Our target is a PaaI family thioesterase from Rhizobium sp. TH135: MADLLPFELQPPILGQITLTASPTDDFHNLVGTVHGGWIMTMLDTAMALAAQTTLAAGEACMSHETSAKFVKPVRSNAGPVTITGRVISRGRSLITLDGQVQDQNGKLLAHGTSTCVVMAV

Our starting binder is a nanobody, numbered sequentially along its chain: QVQLVESGGGLVQAGGSLRLSCAASGIISSIKRMGWYRQAPGKERELVAGIFSVVPLTYYADSVKGRFTISRDNAKNTVYLQMNSLKPEDTAVYYCAAEIMDDEITTYWGQGTQVTVSS

Predicted starting complex, target first:
């Protein structure tokens, strides 16, 4: 999975993941903008990784719900975007997250939310 | 309470290698991340490398990428920093840190171990 979706990880902190990625030609739609599936995958990846940073040994989590809103088109040749996933609340069994995709000027391109369930393994 | 005991520091010539160890004890089941920080005289403490308890991610400062490797041995509750191709600018006190997150992040620190790289 990671080999198919290259990204650069910025310094992670507990509960927050920041990725930098450039969409490739393989992910554009018919009008030359980046397919929403790529954007959703990057948001989900950042949020899921952020959730996983808050797990202790013997815990796992599974995404229960993930949603996104597309604010502006992402063009395949516009350069790298920054994807941030952030834990909003880490309860005993439930983690809630938000995430965003920004261009290199900090303009919002997409954002989303996710809920992950914590379970013992 | 978490106690961290560092070892492996010392004096080494430029180009040499050292391996730092950090053994964690106490209430270690809540640790979410462990890492290595360093502080050179007159400078702020900086994160060098980090490793999470569950997520298979590691972090390295740009200045050490490709030269340092962080790893963990869960059976021994020990985190290692393999430092290769050492440079004089790597000279610093190296601190092990463990982070726990409830509502807030709490960081536990080791005592520090001196690494000195001579030219």
């Amino acid at each position: 999975m990671a080999d198919l979706l290259p990204f650069e990880l910025q310094p992670p902190i507990l509960g927050q993941i920041t990725l930098t990625a450039s969409p490739t030609d393989d992910f554009h739609n018919l009008v030359g903008t980046v397919h929403g599936g790529w954007i959703m995958t990057m948001l989900d990846t950042a949020m899921a990784l952020a959730a996983q940073t808050t797990l202790a040994a013997g815990e796992a989590c599974m995404s229960h719900e993930t949603s996104a809103k597309f604010v502006k088109p992402v063009r395949s040749n516009a350069g790298p975007v920054t994807i941030t996933g952030r834990v909003i609340s880490r309860g005993r069994s439930l983690i809630t997250l938000d995430g965003q995709v920004q261009d290199q000027n900090g303009k919002l391109l997409a954002h989303g939310t996710s809920t992950c369930v914590v379970m013992a393994v | 309470q978490v106690q961290l005991v560092e070892s492996g520091g010392g004096l080494v010539q430029a180009g040499g290698s050292l391996r730092l160890s950090c053994a964690a004890s106490g209430i270690i089941s809540s640790i979410k991340r462990m890492g290595w920080y360093r502080q050179a005289p007159g400078k702020e403490r900086e994160l060098v490398a980090g490793i999470f308890s569950v997520v298979p991610l590691t972090y390295y400062a740009d200045s050490v990428k490709g030269r340092f490797t962080i790893s963990r041995d869960n059976a021994k509750n020990t985190v290692y920093l393999q430092m290769n191709s050492l440079k004089p600018e790597d000279t610093a006190v190296y601190y092990c840190a463990a982070e726990i997150m409830d509502d807030e992040i709490t960081t536990y620190w080791g005592q520090g171990t001196q690494v000195t790289v001579s030219s």

Every structure and binding outcome here is a prediction from modeling, not a measurement.

The first candidate carries S29F, in CDR1, and it seems to leave predicted affinity intact. The serine only grazes the target's A56 and A57, and the much larger phenylalanine does no more. This position probably lies too far out for extra bulk to find a partner. The starting sequence remains our working design.

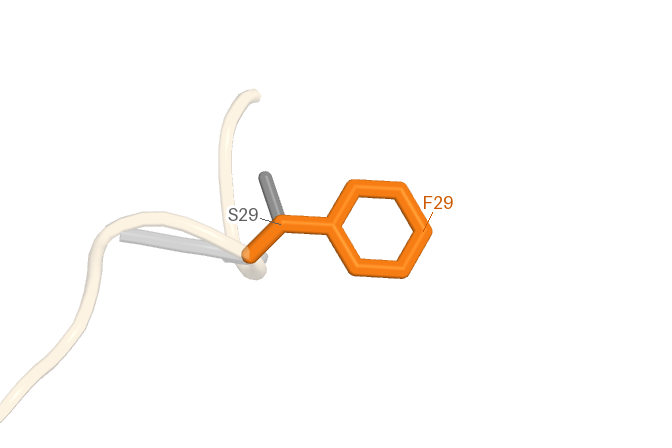
S29F, with the old side chain gray and the new one orange; target residues, blue in close-ups, are too distant to be drawn here. Each close-up shows one of several predicted models, with close polar atoms joined by dashes; the discussion ignores those that don't recur across predictions.

When E99F is introduced in CDR3, the complex is predicted to be far weaker. The glutamate rests against L14 in a target loop, so you might expect a hydrophobic replacement to suit it. Yet the phenylalanine variant has no reliable modeled placement on the target. The ring may not fit, but we have no new contacts to check.

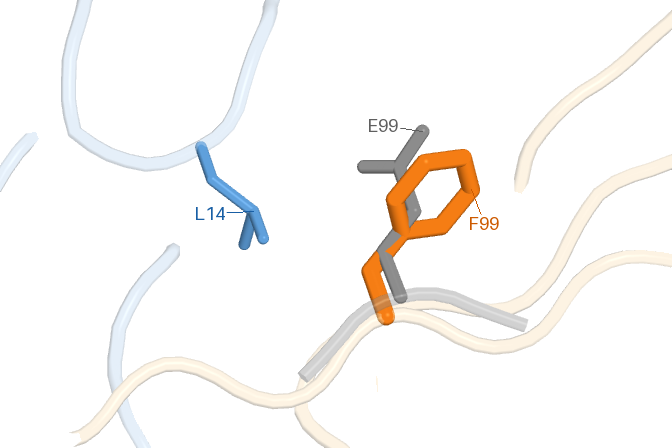
E99F beside the target's L14.

Swapping in M101W, also in CDR3, is expected to leave an about equally good binder. Methionine lies against the target's L14 and T54; tryptophan keeps both and reaches G15 and V87 too. There is apparently room for a large ring, but touching more of the target brings no clear gain, and methionine stays.

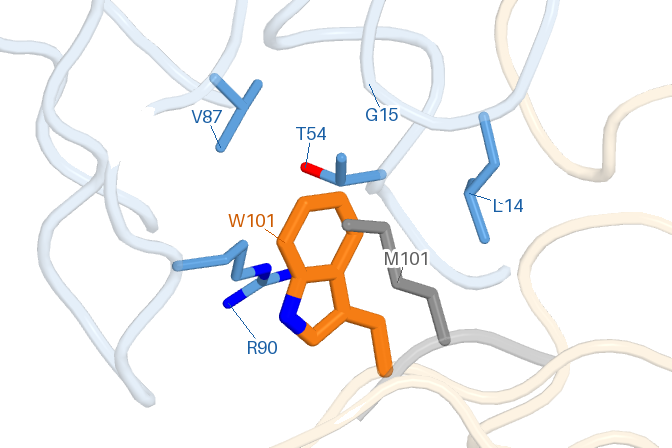
M101W among the target's L14, G15, T54, V87 and R90.

Once V54L is introduced in CDR2, the modeled interaction weakens sharply. Valine sits against the target's L55 and A56, just past a helix, while with leucine no convincing complex emerges. Both are hydrophobic, so I read this as a matter of shape: the longer side chain may overfill a close fit.

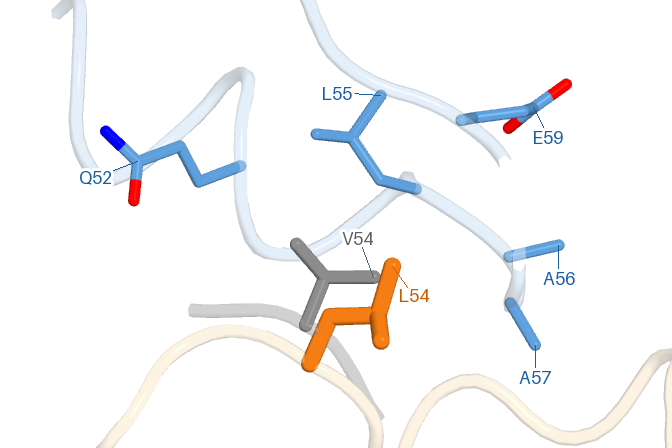
V54L with the target's Q52, L55, A56, A57 and E59.

Staying in CDR2, F52S seems to diminish predicted affinity severely. The phenylalanine bridges two parts of the target, the loop bearing P12 and L14 and the helix bearing T53. Serine is small and polar, presumably unable to span that gap, and the variant finds no dependable binding position.

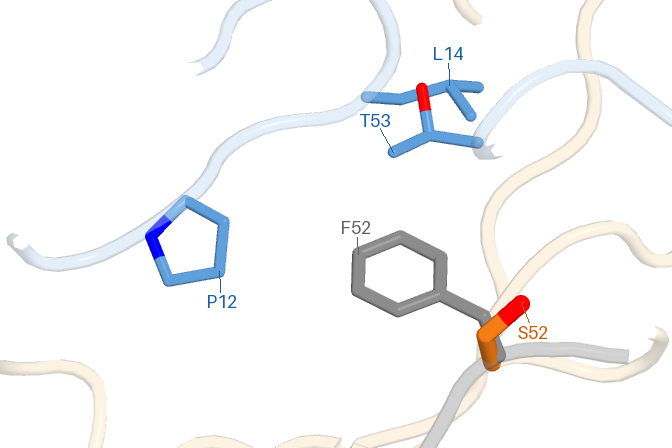
F52S with the target's P12, L14 and T53.

When K32Y is introduced in CDR1, the computed complex is much weaker. The lysine lies along the target's L14, T54, L55 and A56 and hydrogen-bonds to the backbone of T54, although its positive charge sits near the target's R90. Tyrosine removes that charge but brings a broad, rigid ring, which may not fit where a flexible chain does. Its contacts cannot be assigned with confidence.

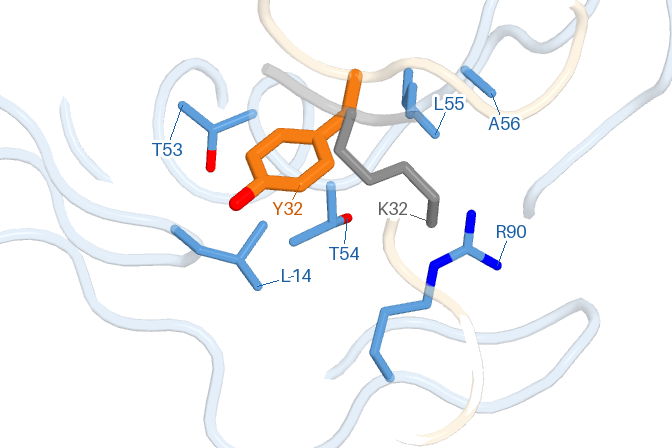
K32Y near the target's L14, T54, L55, A56 and R90.

Back in CDR3, swapping in M101F is predicted to leave the nanobody about as good a binder as before. Phenylalanine keeps methionine's contacts with the target's L14 and T54 and adds V87 and R90, while the binder's D103 gains a hydrogen bond to the R90 backbone. As with tryptophan, the added contacts bring no clear benefit, so the working design is unchanged.

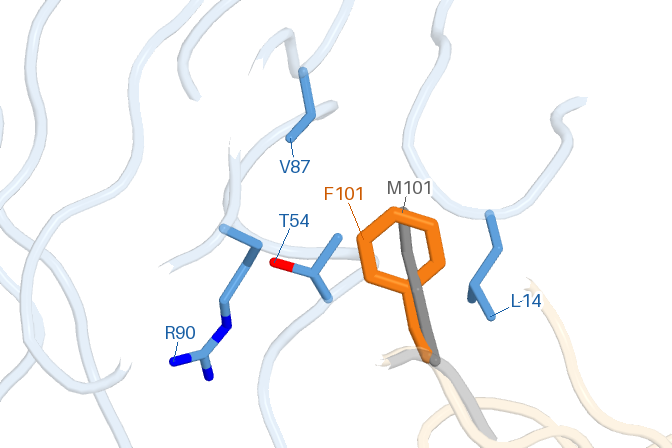
M101F among the target's L14, T54, V87 and R90.

Once R33N is introduced in CDR1, the predicted interaction weakens. Arginine donates a hydrogen bond to the backbone of the target's P12, whereas the shorter asparagine only brushes L14. The binder's F52 also loses its packing against that leucine. So arginine's reach may matter both directly and in keeping its neighbors well placed.

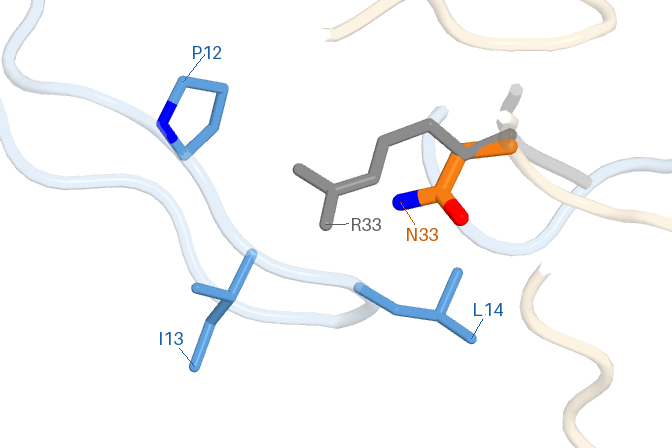
R33N beside the target's P12, I13 and L14.

The next substitution, S53T in CDR2, seems to enhance predicted affinity. Serine scarcely reaches the target's L55 and A57, but threonine settles against A57. It keeps the hydroxyl and adds a methyl group, plausibly just enough to close a small gap beside the alanine. We carry S53T forward in the working design.

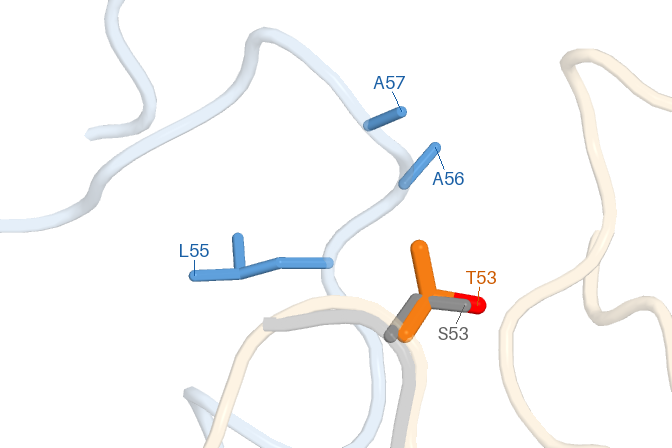
S53T with the target's L55, A56 and A57.

When F52L is introduced on that background, the modeled complex is far weaker. Phenylalanine's contacts with the target's P12, L14 and T53 give way to no trustworthy arrangement at all. Since leucine is also hydrophobic, oiliness alone appears insufficient here; the size and flat face of the ring probably matter.

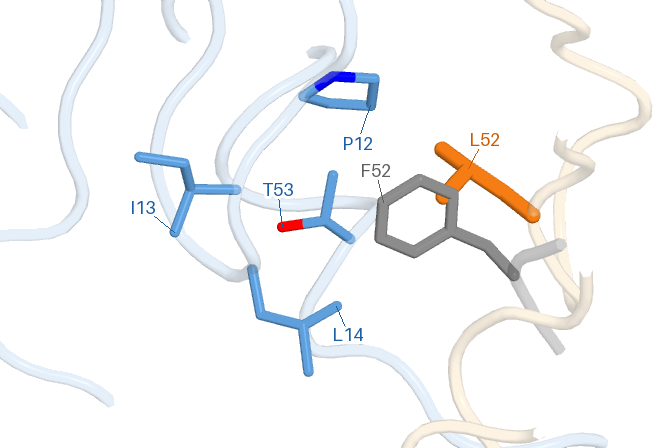
F52L among the target's P12, I13, L14 and T53.

Swapping in Y59K, in CDR2, gives what is computed to be an about equally good binder. Lysine lies against the target's P11 and P12 as tyrosine does, presumably through its hydrocarbon stem. Elsewhere, the binder's T53 picks up the target's A56 and the binder's L57 picks up P12, while the binder's K32 loses the target's L14. These shifts may cancel, and the substitution is not kept.

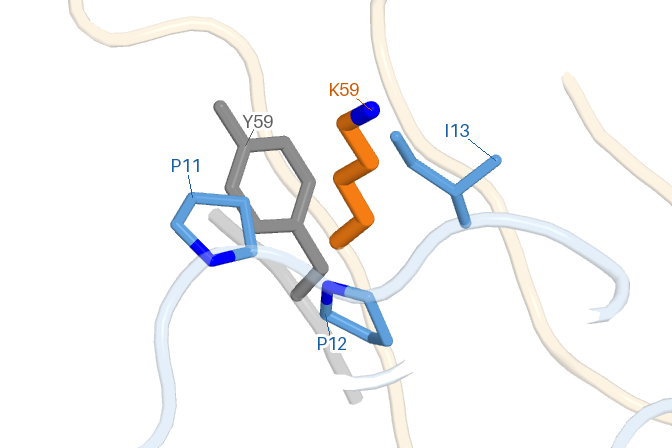
Y59K beside the target's P11, P12 and I13.

Once V55T is introduced in CDR2, the interaction is predicted to weaken. Valine presses against Q52 and T53 on the target's helix. Threonine, nearly the same shape, keeps Q52 and even hydrogen-bonds to it, but loses the target's T53. A hydroxyl must give up water to make such a bond, so the gain may not repay the lost nonpolar contact.

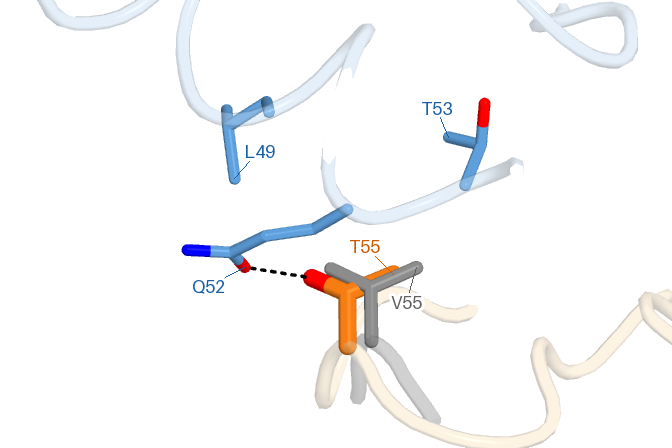
V55T with the target's L49, Q52 and T53.

F52H seems to diminish modeled affinity. Histidine holds on to the target's T53, but it lacks phenylalanine's contacts with P12 and L14. The setback is milder than with serine or leucine, which suggests that a flat ring helps, though this smaller, more polar one cannot bridge helix and loop.

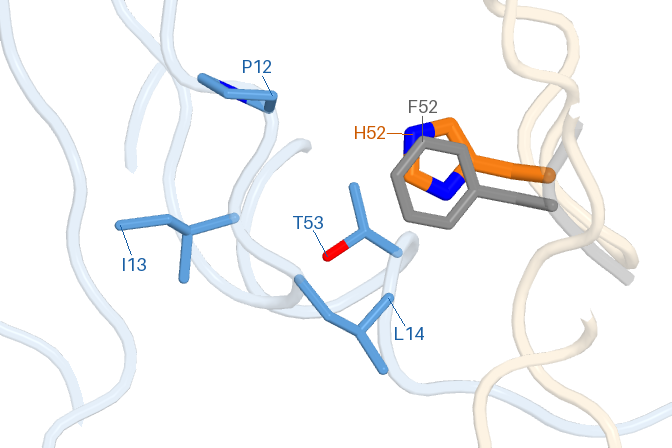
F52H among the target's P12, I13, L14 and T53.

When R33E is introduced, the predicted complex is far weaker. In the current working design, arginine only skims the target's P12, I13 and L14, and glutamate skims L14 alone. Such light contacts do not explain so large a loss. Both asparagine and glutamate shorten the side chain, and reversing the charge may add a further cost.

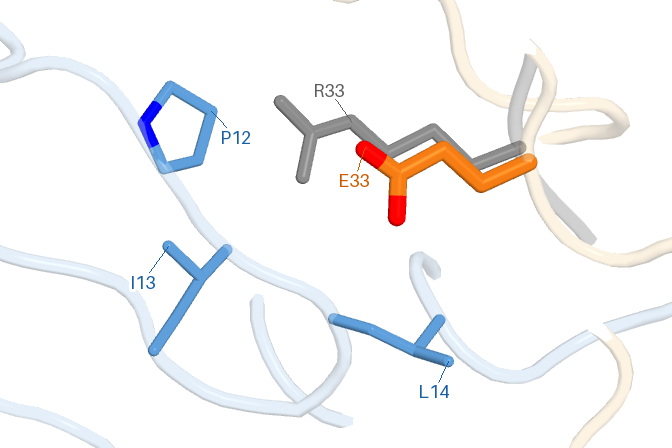
R33E beside the target's P12, I13 and L14.

Swapping in K32Y, now alongside S53T, is expected to leave a much weaker binder. Lysine still has its packing from the target's L14 across to A56 and its hydrogen bond to the T54 backbone, and the tyrosine variant again cannot be placed reliably. The change in CDR2 apparently does nothing to accommodate a ring here.

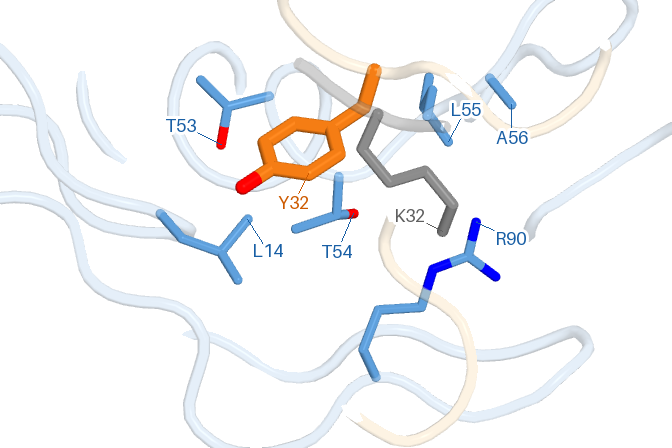
K32Y with the target's L14, T53, T54, L55, A56 and R90.

Once Y59V is introduced, the modeled interaction strengthens. Valine gives up tyrosine's contact with the target's P11 but keeps P12. Meanwhile the binder's T53 gains the target's A56, and the binder's L57 gains P12. A compact side chain may let CDR2 seat more closely. Remember, though, that lysine brings those same neighboring gains without improvement, so they cannot be the whole explanation. Y59V joins S53T in the working design.

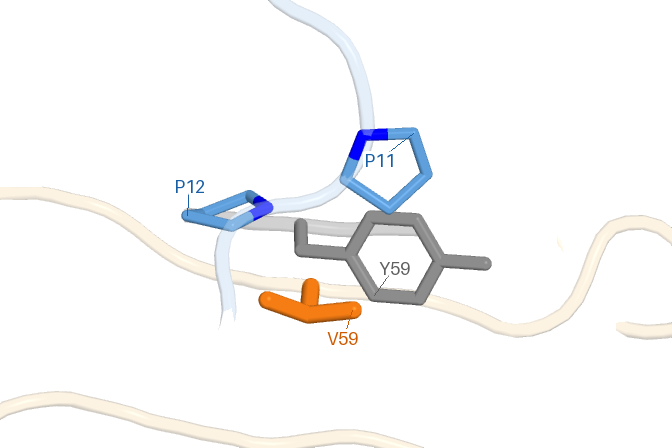
Y59V beside the target's P11 and P12.

F52Y seems to lower predicted affinity. Phenylalanine by now contacts the target's P12, I13, L14 and T53. Tyrosine retains all but I13 and adds a hydrogen bond to the P12 backbone. Accommodating the hydroxyl may nudge the ring from its best position. As with V55T, a new hydrogen bond comes with lost packing, and the trade appears unfavorable.

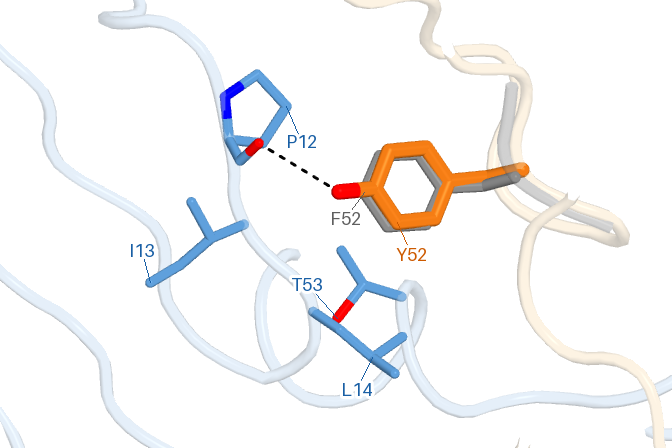
F52Y among the target's P12, I13, L14 and T53.

When F52S is introduced into this working design, the complex is again computed to be far weaker. The ring that spans the target's P12, I13, L14 and T53 is gone, and no credible bound arrangement takes its place. The gains at binder positions 53 and 59 apparently cannot compensate.

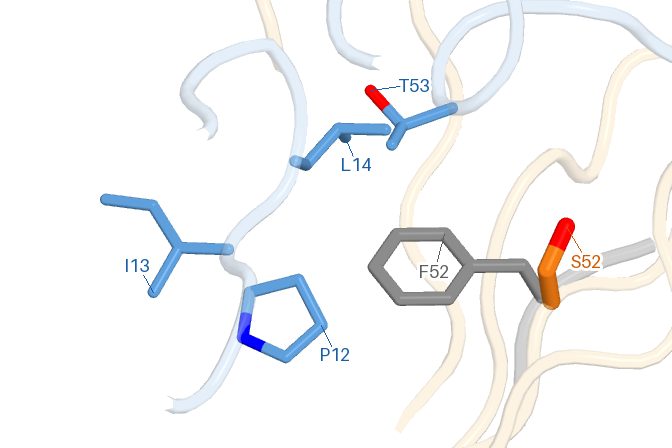
F52S laid onto the earlier design's pose, with the target's P12, I13, L14 and T53.

Swapping in K32A is predicted to leave the nanobody a stronger binder. Alanine keeps only the packing against the target's T54, giving up lysine's hydrogen bond and its contacts with L14, L55 and A56, while the binder's M101 gains the target's G15. The likely benefit is relief from repulsion by the target's R90. Tyrosine removes the charge too, but alanine does so without adding bulk. We keep K32A.

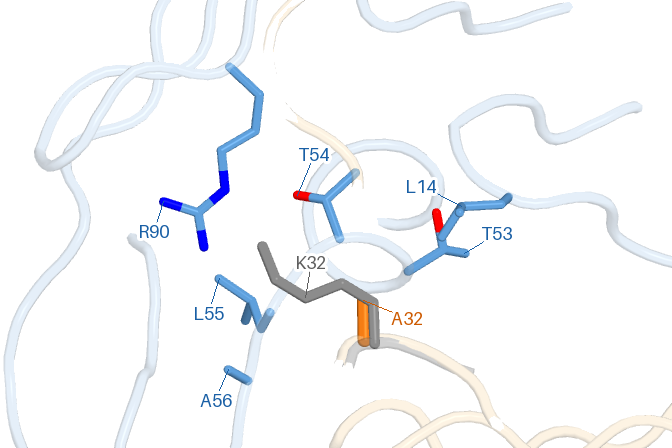
K32A near the target's L14, T54, L55, A56 and R90.

That makes K32A/S53T/Y59V the best design overall, with a confidently modeled interface and far better predicted binding than the start.

Here is its sequence: QVQLVESGGGLVQAGGSLRLSCAASGIISSIARMGWYRQAPGKERELVAGIFTVVPLTVYADSVKGRFTISRDNAKNTVYLQMNSLKPEDTAVYYCAAEIMDDEITTYWGQGTQVTVSS

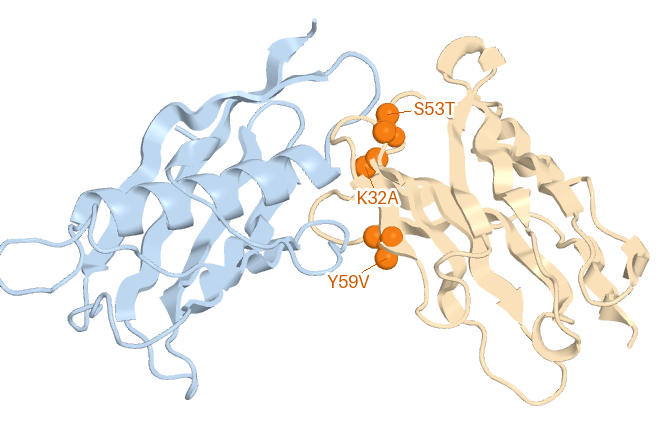
The whole final complex, with the target pale blue, the binder pale orange and the side chains that differ from the start as orange spheres.

So what does this target want? The predictions favor a close-fitting, mostly nonpolar surface built around CDR2. At its center is phenylalanine at binder position 52, joining the target's P12 to L14 loop with its helix at T53; serine, leucine, histidine and tyrosine all fare worse. Around it, they favor compact, branched side chains: threonine at 53 against the target's A56 and A57, valine at 54 against L55 and A56, valine at 55 against Q52 and T53, and valine at 59 against P12. The binder's L57 and I105 add packing, and its D103 hydrogen-bonds to the target's S89, though none of these is tested by substitution.

Beyond CDR2, the predictions favor a small, neutral residue at binder position 32, near the target's R90, and keeping the binder's R33 and E99 despite their modest contacts. Binder position 101 accepts methionine or a large aromatic ring about equally. They argue against a bulky ring at 32 or 99, a longer side chain at 54, a negative charge at 33, and trading snug packing for a hydrogen bond at 52 or 55.